# Fitting a helical minibinder to a CoA-binding domain

The surface this binder covers is a patch of helices and neighbouring loops, where leucines lie among serines, threonines, a histidine and glutamates. It belongs to a CoA-binding domain-containing protein from Spumella elongata. All structures and binding effects here are computed, and experiments might show something different.

Target sequence: MSKASFFKLPLFAVVGASSERAKFGNKVLRAYQEKSMNALPISKKQTTIEGIPCVDSLSTLSHNLTVETEFPQLQGITNPSMVGVSIITPPAATRAVLEEGALLGYTNFFLQPGTCDAEVEKYIATLKKGNKQMNIIQGCVLVELDVDENK

Starting binder, 94 residues: SEEEEKEIEKITNPRELAKELHKLRKEYAELLKAIHAAFTGLSPEERAERLAEIRREMQRVLRLVRRLVKQAKDDPAALQRLKRLAENVEAVLQ

Structure prediction before any mutation:
């Protein structure tokens, strides 16, 4: 149900993005690029990844959406609910990303393998119970987009 | 506050309207930074207290934005930007 609607969103924010091409944080970003989907990396460590300017947090992205016409990649994207958040982080970081993201009004999350432990699973259930608009998916972006992880 | 809302009700020209819109957008940006800092720098207990403060400030910003919308009825560009800001603040308060 929710997978199809997730990948139709106009912007994807990759949390846990990496400049190392062997890491999934890079492979997920490149998978979106390969399918000509509009994606940007979330990173404080880098200024660009795979030729795309980084945004340092979901909070900064939220601010940029208020002046989206100043950013070519954000044209017409005015609300966090229009953004698909791809998460490639350890479970402790995943909990924080979900908490902050939900508070900021992000409602669409795609969690990669290895991002969830029992505590994250319990929190996901709490979020879904508290907000029926929450679209939280566990899976692999490369599988869903039919992208070979070894390319 | 009531005093801030009364000052907004007196705004009648585009220059004052734009200045107040800029001020409110800047306040919203600072509150977003505060949210991020709460998730990266505070204990769970400190975070909850800080987020409650931030929520109250977001509610204040929303009230002021809504008052300013009323003053922007004859300025379509300002009205569009104010409505967008209101929607963004509302999303955080949900």
């Amino acid at each position: 149900m929710s997978k199809a609607s997730f990948f139709k969103l106009p912007l994807f924010a990759v949390v846990g993005a990496s400049s190392e091409r062997a890491k999934f944080g890079n492979k997920v970003l490149r998978a979106y690029q390969e399918k000509s989907m509009n994606a940007l990396p979330i990173s404080k460590k880098q200024t660009t990844i795979e030729g795309i300017p980084c945004v340092d947090s979901l909070s900064t992205l939220s601010h940029n959406l208020t002046v989206e016409t100043e950013f070519p990649q954000l044209q017409g994207i005015t609300n966090p609910s229009m953004v698909g958040v791809s998460i490639i982080t350890p479970p402790a970081a995943t909990r924080a990303v979900l908490e902050e993201g939900a508070l900021l009004g992000y409602t669409n999350f795609f969690l990669q393998p290895g991002t969830c432990d029992a505590e994250v699973e319990k929190y996901i259930a709490t979020l879904k119970k508290g907000n029926k608009q929450m679209n939280i998916i566990q899976g692999c972006v490369l599988v869903e987009l039919d992208v070979d992880e070894n390319k | 506050s009531e005093e801030e809302e009364k000052e907004i009700e007196k705004i009648t020209n585009p220059r004052e309207l734009a200045k107040e819109l800029h001020k409110l957008r800047k306040e919203y940006a600072e509150l977003l930074k505060a949210i991020h800092a709460a998730f990266t720098g505070l204990s769970p207990e400190e975070r909850a207290e800080r987020l409650a403060e931030i929520r109250r400030e977001m509610q204040r910003v929303l009230r002021l934005v809504r008052r300013l919308v009323k003053q922007a009825k004859d300025d379509p560009a300002a009205l569009q930007r104010l409505k967008r800001l209101a929607e963004n603040v509302e999303a955080v308060l949900q």

Every substitution is in the binder, and target residues are marked as such. Each mutant is built on the running best, initially the starting binder, and compared with it.

## p.Arg25Val and p.Ala91Gln

What happens with valine at 25 in helix 2 and glutamine at 91 in helix 4?

Prediction: Binding is much weaker, and the pair is dropped. Arg25 originally rests against target Val67, while Ala91 grazes target Leu103 and Gly105. The mutant cannot be placed reliably, so its contacts are unknown and neither substitution can be singled out.

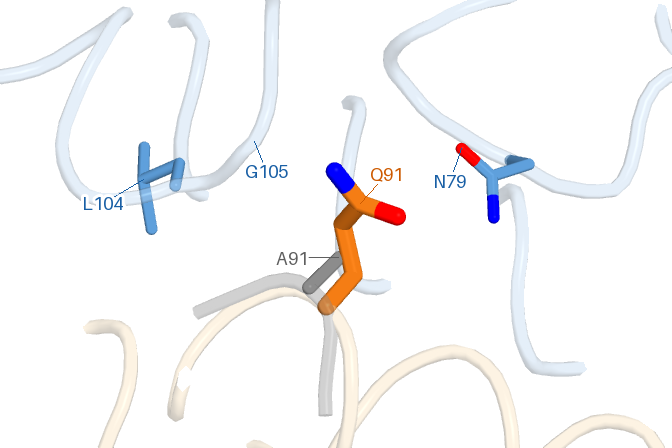
p.Ala91Gln near target Asn79, Leu104 and Gly105, with the old side chain gray, the new one orange and target residues blue. Only one of the repeated predictions is pictured each time, with dashes for its possible hydrogen bonds; only those that persist from model to model count as bonds in the text.

## p.Phe39Asn

Can asparagine stand in for this helix 2 phenylalanine?

Prediction: The loss is large, so Phe39 stays. Its ring lies against target Glu99, Glu100 and Leu103, whereas the mutant finds no dependable binding position. A small polar amide probably cannot cover the leucine and the glutamates' carbon stems as the ring does.

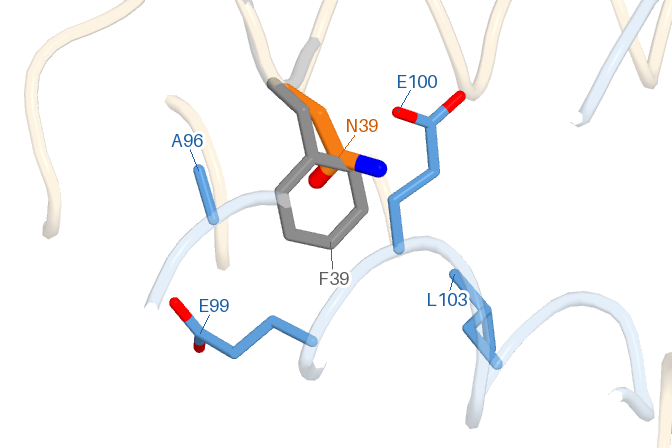
p.Phe39Asn, overlaid on the earlier pose, with target Ala96, Glu99, Glu100 and Leu103.

## p.Tyr28Phe and p.Glu87Asn

What follows from removing a hydroxyl in helix 2 and a charge in helix 4?

Prediction: Binding is stronger, and this mutant becomes the running best. Either ring at 28 meets target Thr66, and neither residue at 87 makes lasting contact. Elsewhere, binder Arg84 now touches target Thr66, and binder Asn88 hydrogen-bonds to the backbone of target Thr78. This comparison cannot divide the credit.

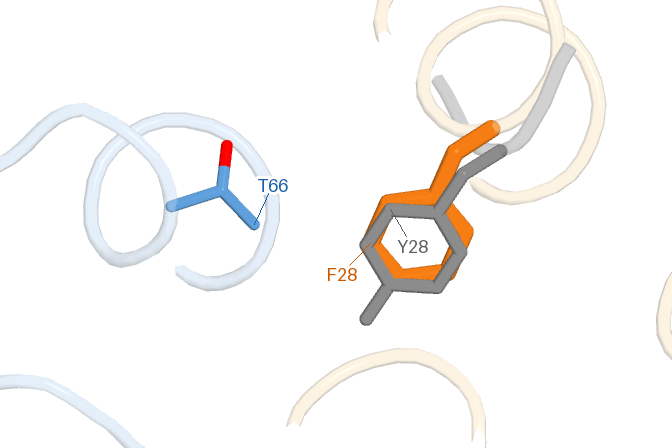
p.Tyr28Phe beside target Thr66.

## p.Lys26Gln and p.Phe28Tyr

What if tyrosine returns to 28, with glutamine at 26 in the same helix?

Prediction: The effect is negative, and the pair is set aside. Position 26 has no persistent target contact either way, and both rings at 28 sit against target Thr66. The contacts do not explain the loss.

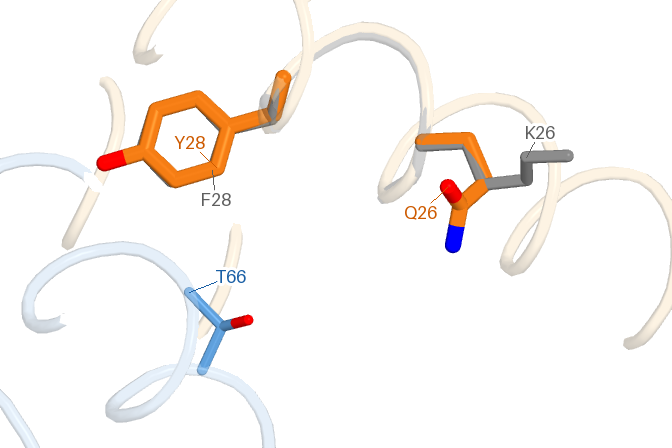
p.Phe28Tyr and p.Lys26Gln, with target Thr66.

## p.Lys26Gln

What does the glutamine do alone?

Prediction: Binding is essentially unchanged, and Lys26 stays. Neither side chain engages the target. This points to tyrosine as the cause of the previous loss, perhaps because its hydroxyl gives up water without finding a good partner.

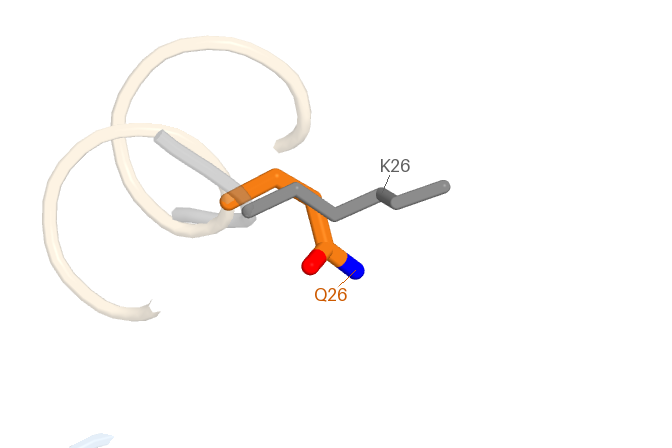
p.Lys26Gln, with no target residue close enough to draw.

## p.Ala29Gly

How does helix 2 fare without this methyl group?

Prediction: The gain is large, making this the new running best. Ala29 presses against target His63, which Gly29 only brushes. Binder Arg25, a turn away, gains hydrogen bonds with target His63 and Thr66. Glycine usually destabilizes a helix, but here it may make room for a closer fit.

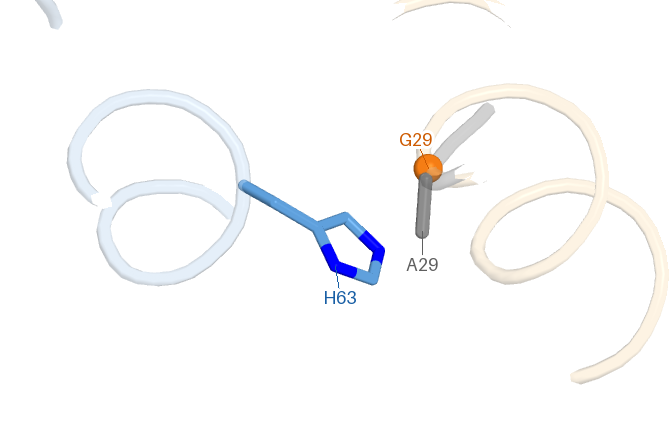
p.Ala29Gly next to target His63.

## p.Asn88Ser

Will a shorter polar side chain serve in helix 4?

Prediction: Binding is weaker, so Asn88 remains. Asparagine contacts target Thr66 and bonds to the backbone of target Thr78, while serine hardly reaches either. Binder Arg25 loses its bond to the backbone of target His63, and binder Arg84 those to target Leu65 and Val67. Serine may be too small to fill the site.

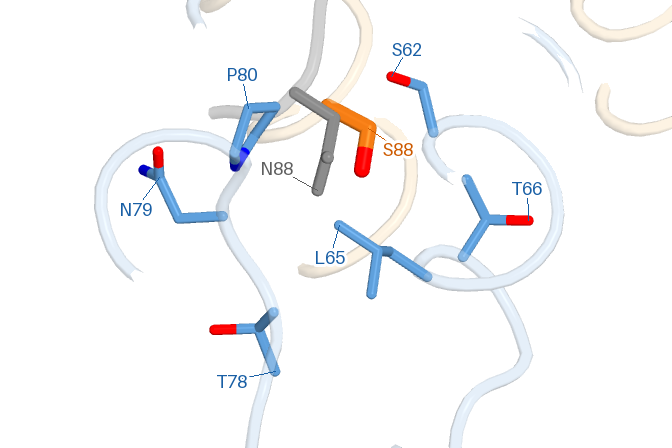
p.Asn88Ser among target Ser62, Leu65, Thr66, Thr78, Asn79 and Pro80.

## p.Leu32Ile and p.Phe39Leu

What comes of exchanging two hydrophobic residues in helix 2 for others?

Prediction: The effect is strongly negative, and neither is kept. Leu32 lies against target Ser62 and His63, with its backbone bonded to target Ser59. Ile32 lacks that bond and touches target Ser59 and Leu104 instead. Leu39 keeps the ring's partners, while binder Arg25 loses hydrogen bonds. Either substitution could be responsible.

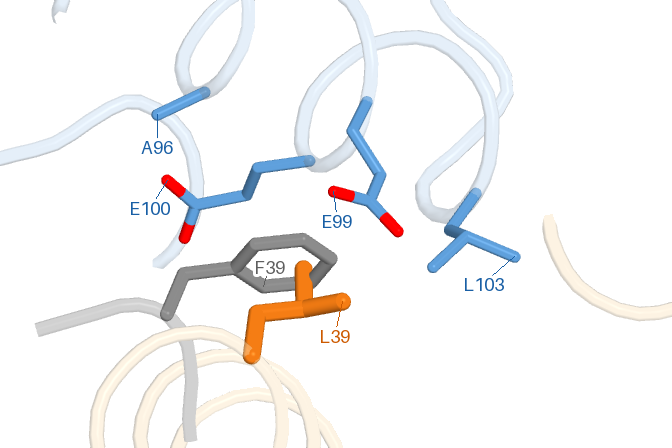
p.Phe39Leu with target Ala96, Glu99, Glu100 and Leu103.

## p.Arg84Ile

How much changes when this helix 4 arginine becomes isoleucine?

Prediction: The effect is neutral, and Arg84 is retained. Arginine bonds to the backbone of target Leu65, Val67 and Ile77, whereas isoleucine simply leans on target Thr78. Binder Arg25 also loses bonds to target His63 and Thr66. Such exposed hydrogen bonds may add little, since water competes for them, and Arg25's bonds may not fully explain the glycine gain.

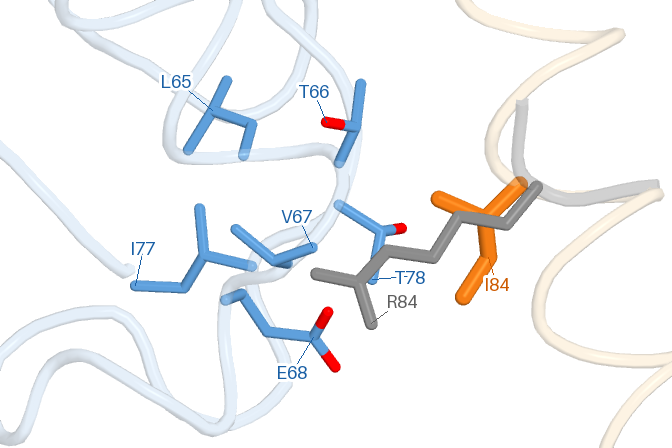
p.Arg84Ile with target Leu65, Thr66, Val67, Glu68, Ile77 and Thr78.

## p.Arg55Asn and p.Ala91Gly

What about smaller residues at 55 in helix 3 and 91 in helix 4?

Prediction: Binding holds about level, and the running best stands. Asn55 gives up arginine's faint contact with target Leu103. Gly91, like alanine, skims target Leu103, Leu104 and Gly105. Both positions appear peripheral.

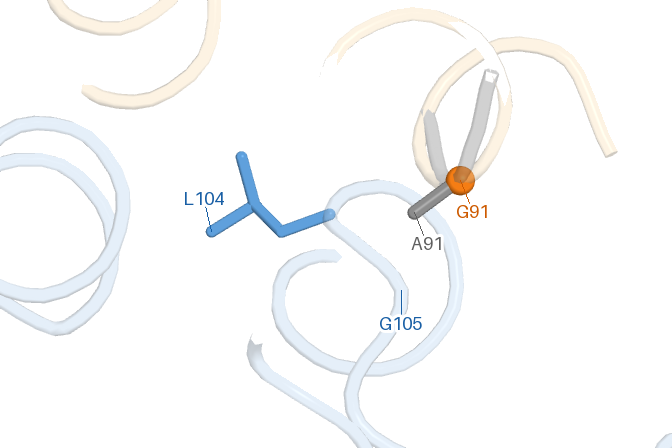
p.Ala91Gly near target Leu104 and Gly105.

## p.Phe28Val and p.Arg84Met

How do valine at 28 and methionine at 84 work together?

Prediction: A large loss results, and both are discarded. Val28 no longer reaches target Thr66. Met84 touches target Thr66, Glu68 and Thr78 without arginine's backbone bonds, and binder Arg25 loses contacts with target His63 and Thr66. Since 84 tolerates isoleucine, the missing ring is the likelier cause, though it is not tested alone.

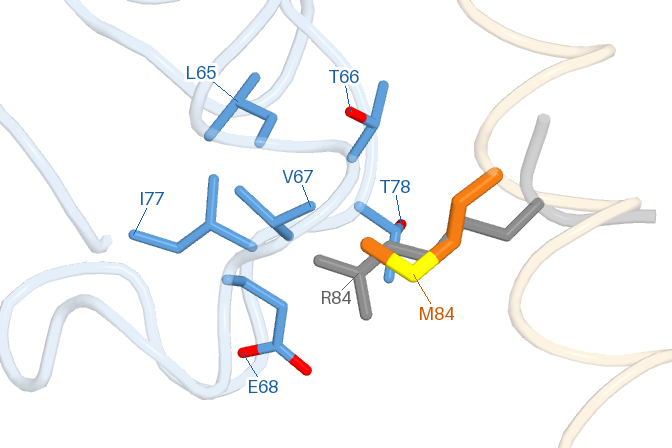
p.Arg84Met with target Leu65, Thr66, Val67, Glu68, Ile77 and Thr78.

## p.Arg55Leu and p.Arg84Lys

What if these arginines become leucine and lysine?

Prediction: There is no clear gain or loss, so both arginines stay. Leu55 remains at the fringe of target Leu103. Lys84 trades the backbone bonds for a salt bridge with target Glu68, again suggesting that this position accepts different chemistries.

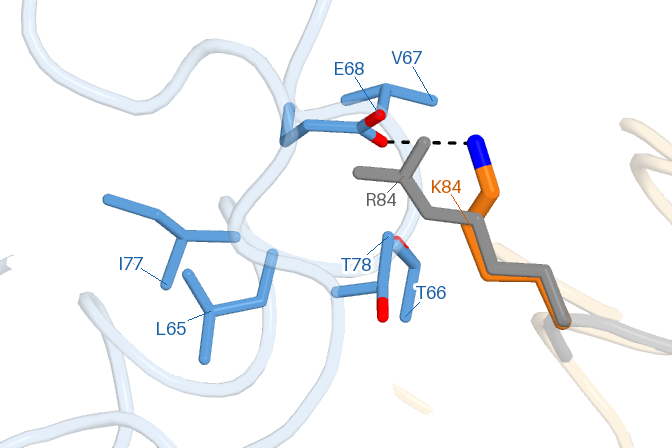
p.Arg84Lys with target Leu65, Thr66, Val67, Glu68, Ile77 and Thr78.

## p.Leu32Ile

What does isoleucine at 32 do by itself?

Prediction: Binding is far weaker, and Leu32 stays. Ile32 keeps target Ser62 and His63 and adds target Leu104, but touches target Ser59 without the backbone hydrogen bond. Branching next to the backbone may disturb the helix's seating. This substitution could account for the earlier paired loss, leaving leucine at 39 unresolved.

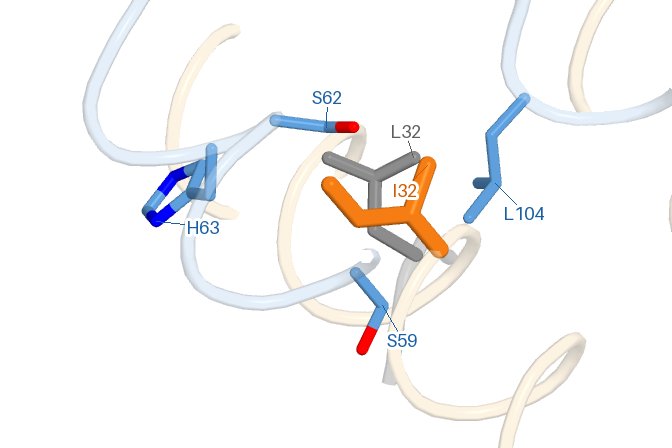
p.Leu32Ile among target Ser59, Ser62, His63 and Leu104.

## p.Phe28Leu and p.Val92Ala

What happens when hydrophobic side chains shrink in helices 2 and 4?

Prediction: The effect is heavily negative, and the pair is rejected. Phe28's contact with target Thr66 and Val92's with target Leu104 both become glancing. Binder Arg25 and Arg84 also lose bonds to the target backbone. Looser packing is a plausible cause, but each substitution's share is unknown.

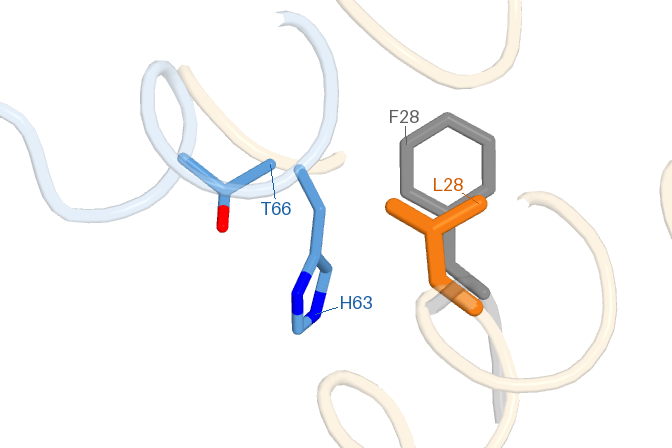
p.Phe28Leu beside target His63 and Thr66.

## p.Glu45Ala

Does removing this helix 3 charge matter?

Prediction: Binding scarcely shifts, and Glu45 is kept. Neither residue makes sustained contact with the target, which fits the neutral result.

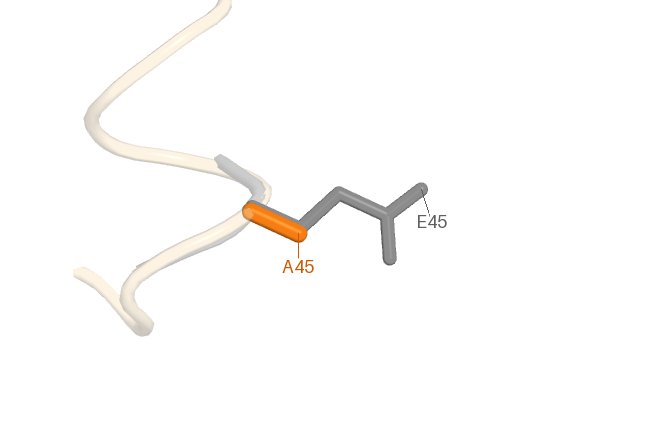
p.Glu45Ala, with no target residue within drawing range.

## p.Asn88Leu

How does a nonpolar residue of similar size fare at 88?

Prediction: Binding is about the same, so Asn88 stays. Leucine gives up the bond to target Thr78 but nestles against target Leu65, Thr66 and Pro80. Binder Arg25 and Arg84 lose the same bonds as in the serine mutant, suggesting that filling this space can make up for lost hydrogen bonds.

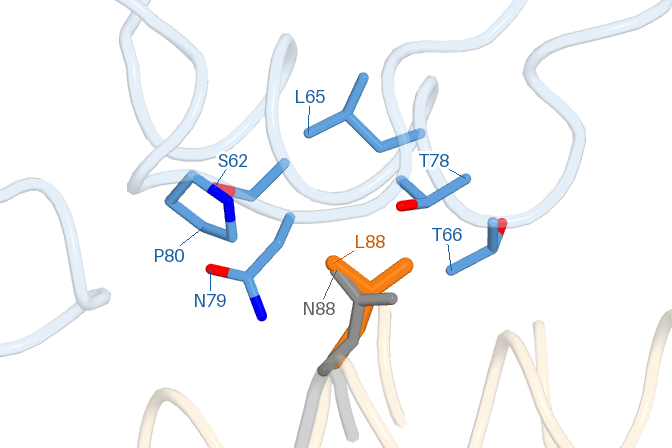
p.Asn88Leu among target Ser62, Leu65, Thr66, Thr78, Asn79 and Pro80.

## What this target wants

The best design carries p.Tyr28Phe, p.Ala29Gly and p.Glu87Asn, and its predicted binding is much stronger than the starting binder's.

Final binder: SEEEEKEIEKITNPRELAKELHKLRKEFGELLKAIHAAFTGLSPEERAERLAEIRREMQRVLRLVRRLVKQAKDDPAALQRLKRLANNVEAVLQ

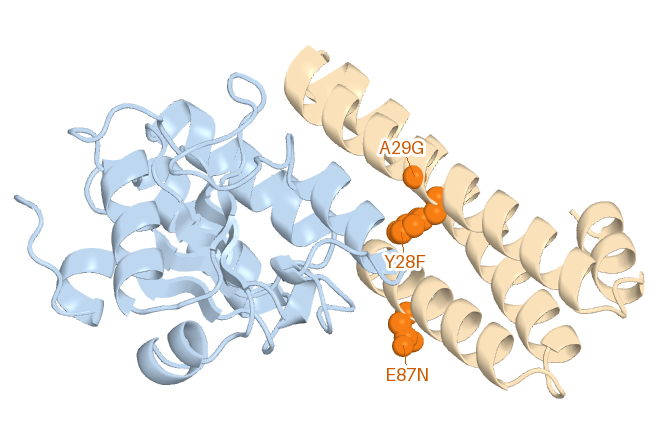
The final complex, with the target pale blue, the binder pale orange and side chains that differ from the start as orange spheres.

The predictions favor an interface carried mainly by binder helix 2: phenylalanine at 28 against target Thr66, glycine at 29 beside target His63, leucine at 32 by target Ser59 and Ser62, and a large nonpolar group, here Phe39, over target Leu103. In helix 4, they favor enough bulk at 88, whether asparagine or leucine.

Binder Arg25 and Val92 also contact the target but are changed only in losing pairs. Binder Ile35, His36, Leu51 and Leu85 make contacts and remain untested. Positions 26, 45, 55 and 84 appear tolerant.

The modelled results argue against isoleucine at 32, asparagine at 39 and serine at 88 and, less directly, against tyrosine or smaller side chains at 28. Overall, they favor close fit over additional hydrogen bonds.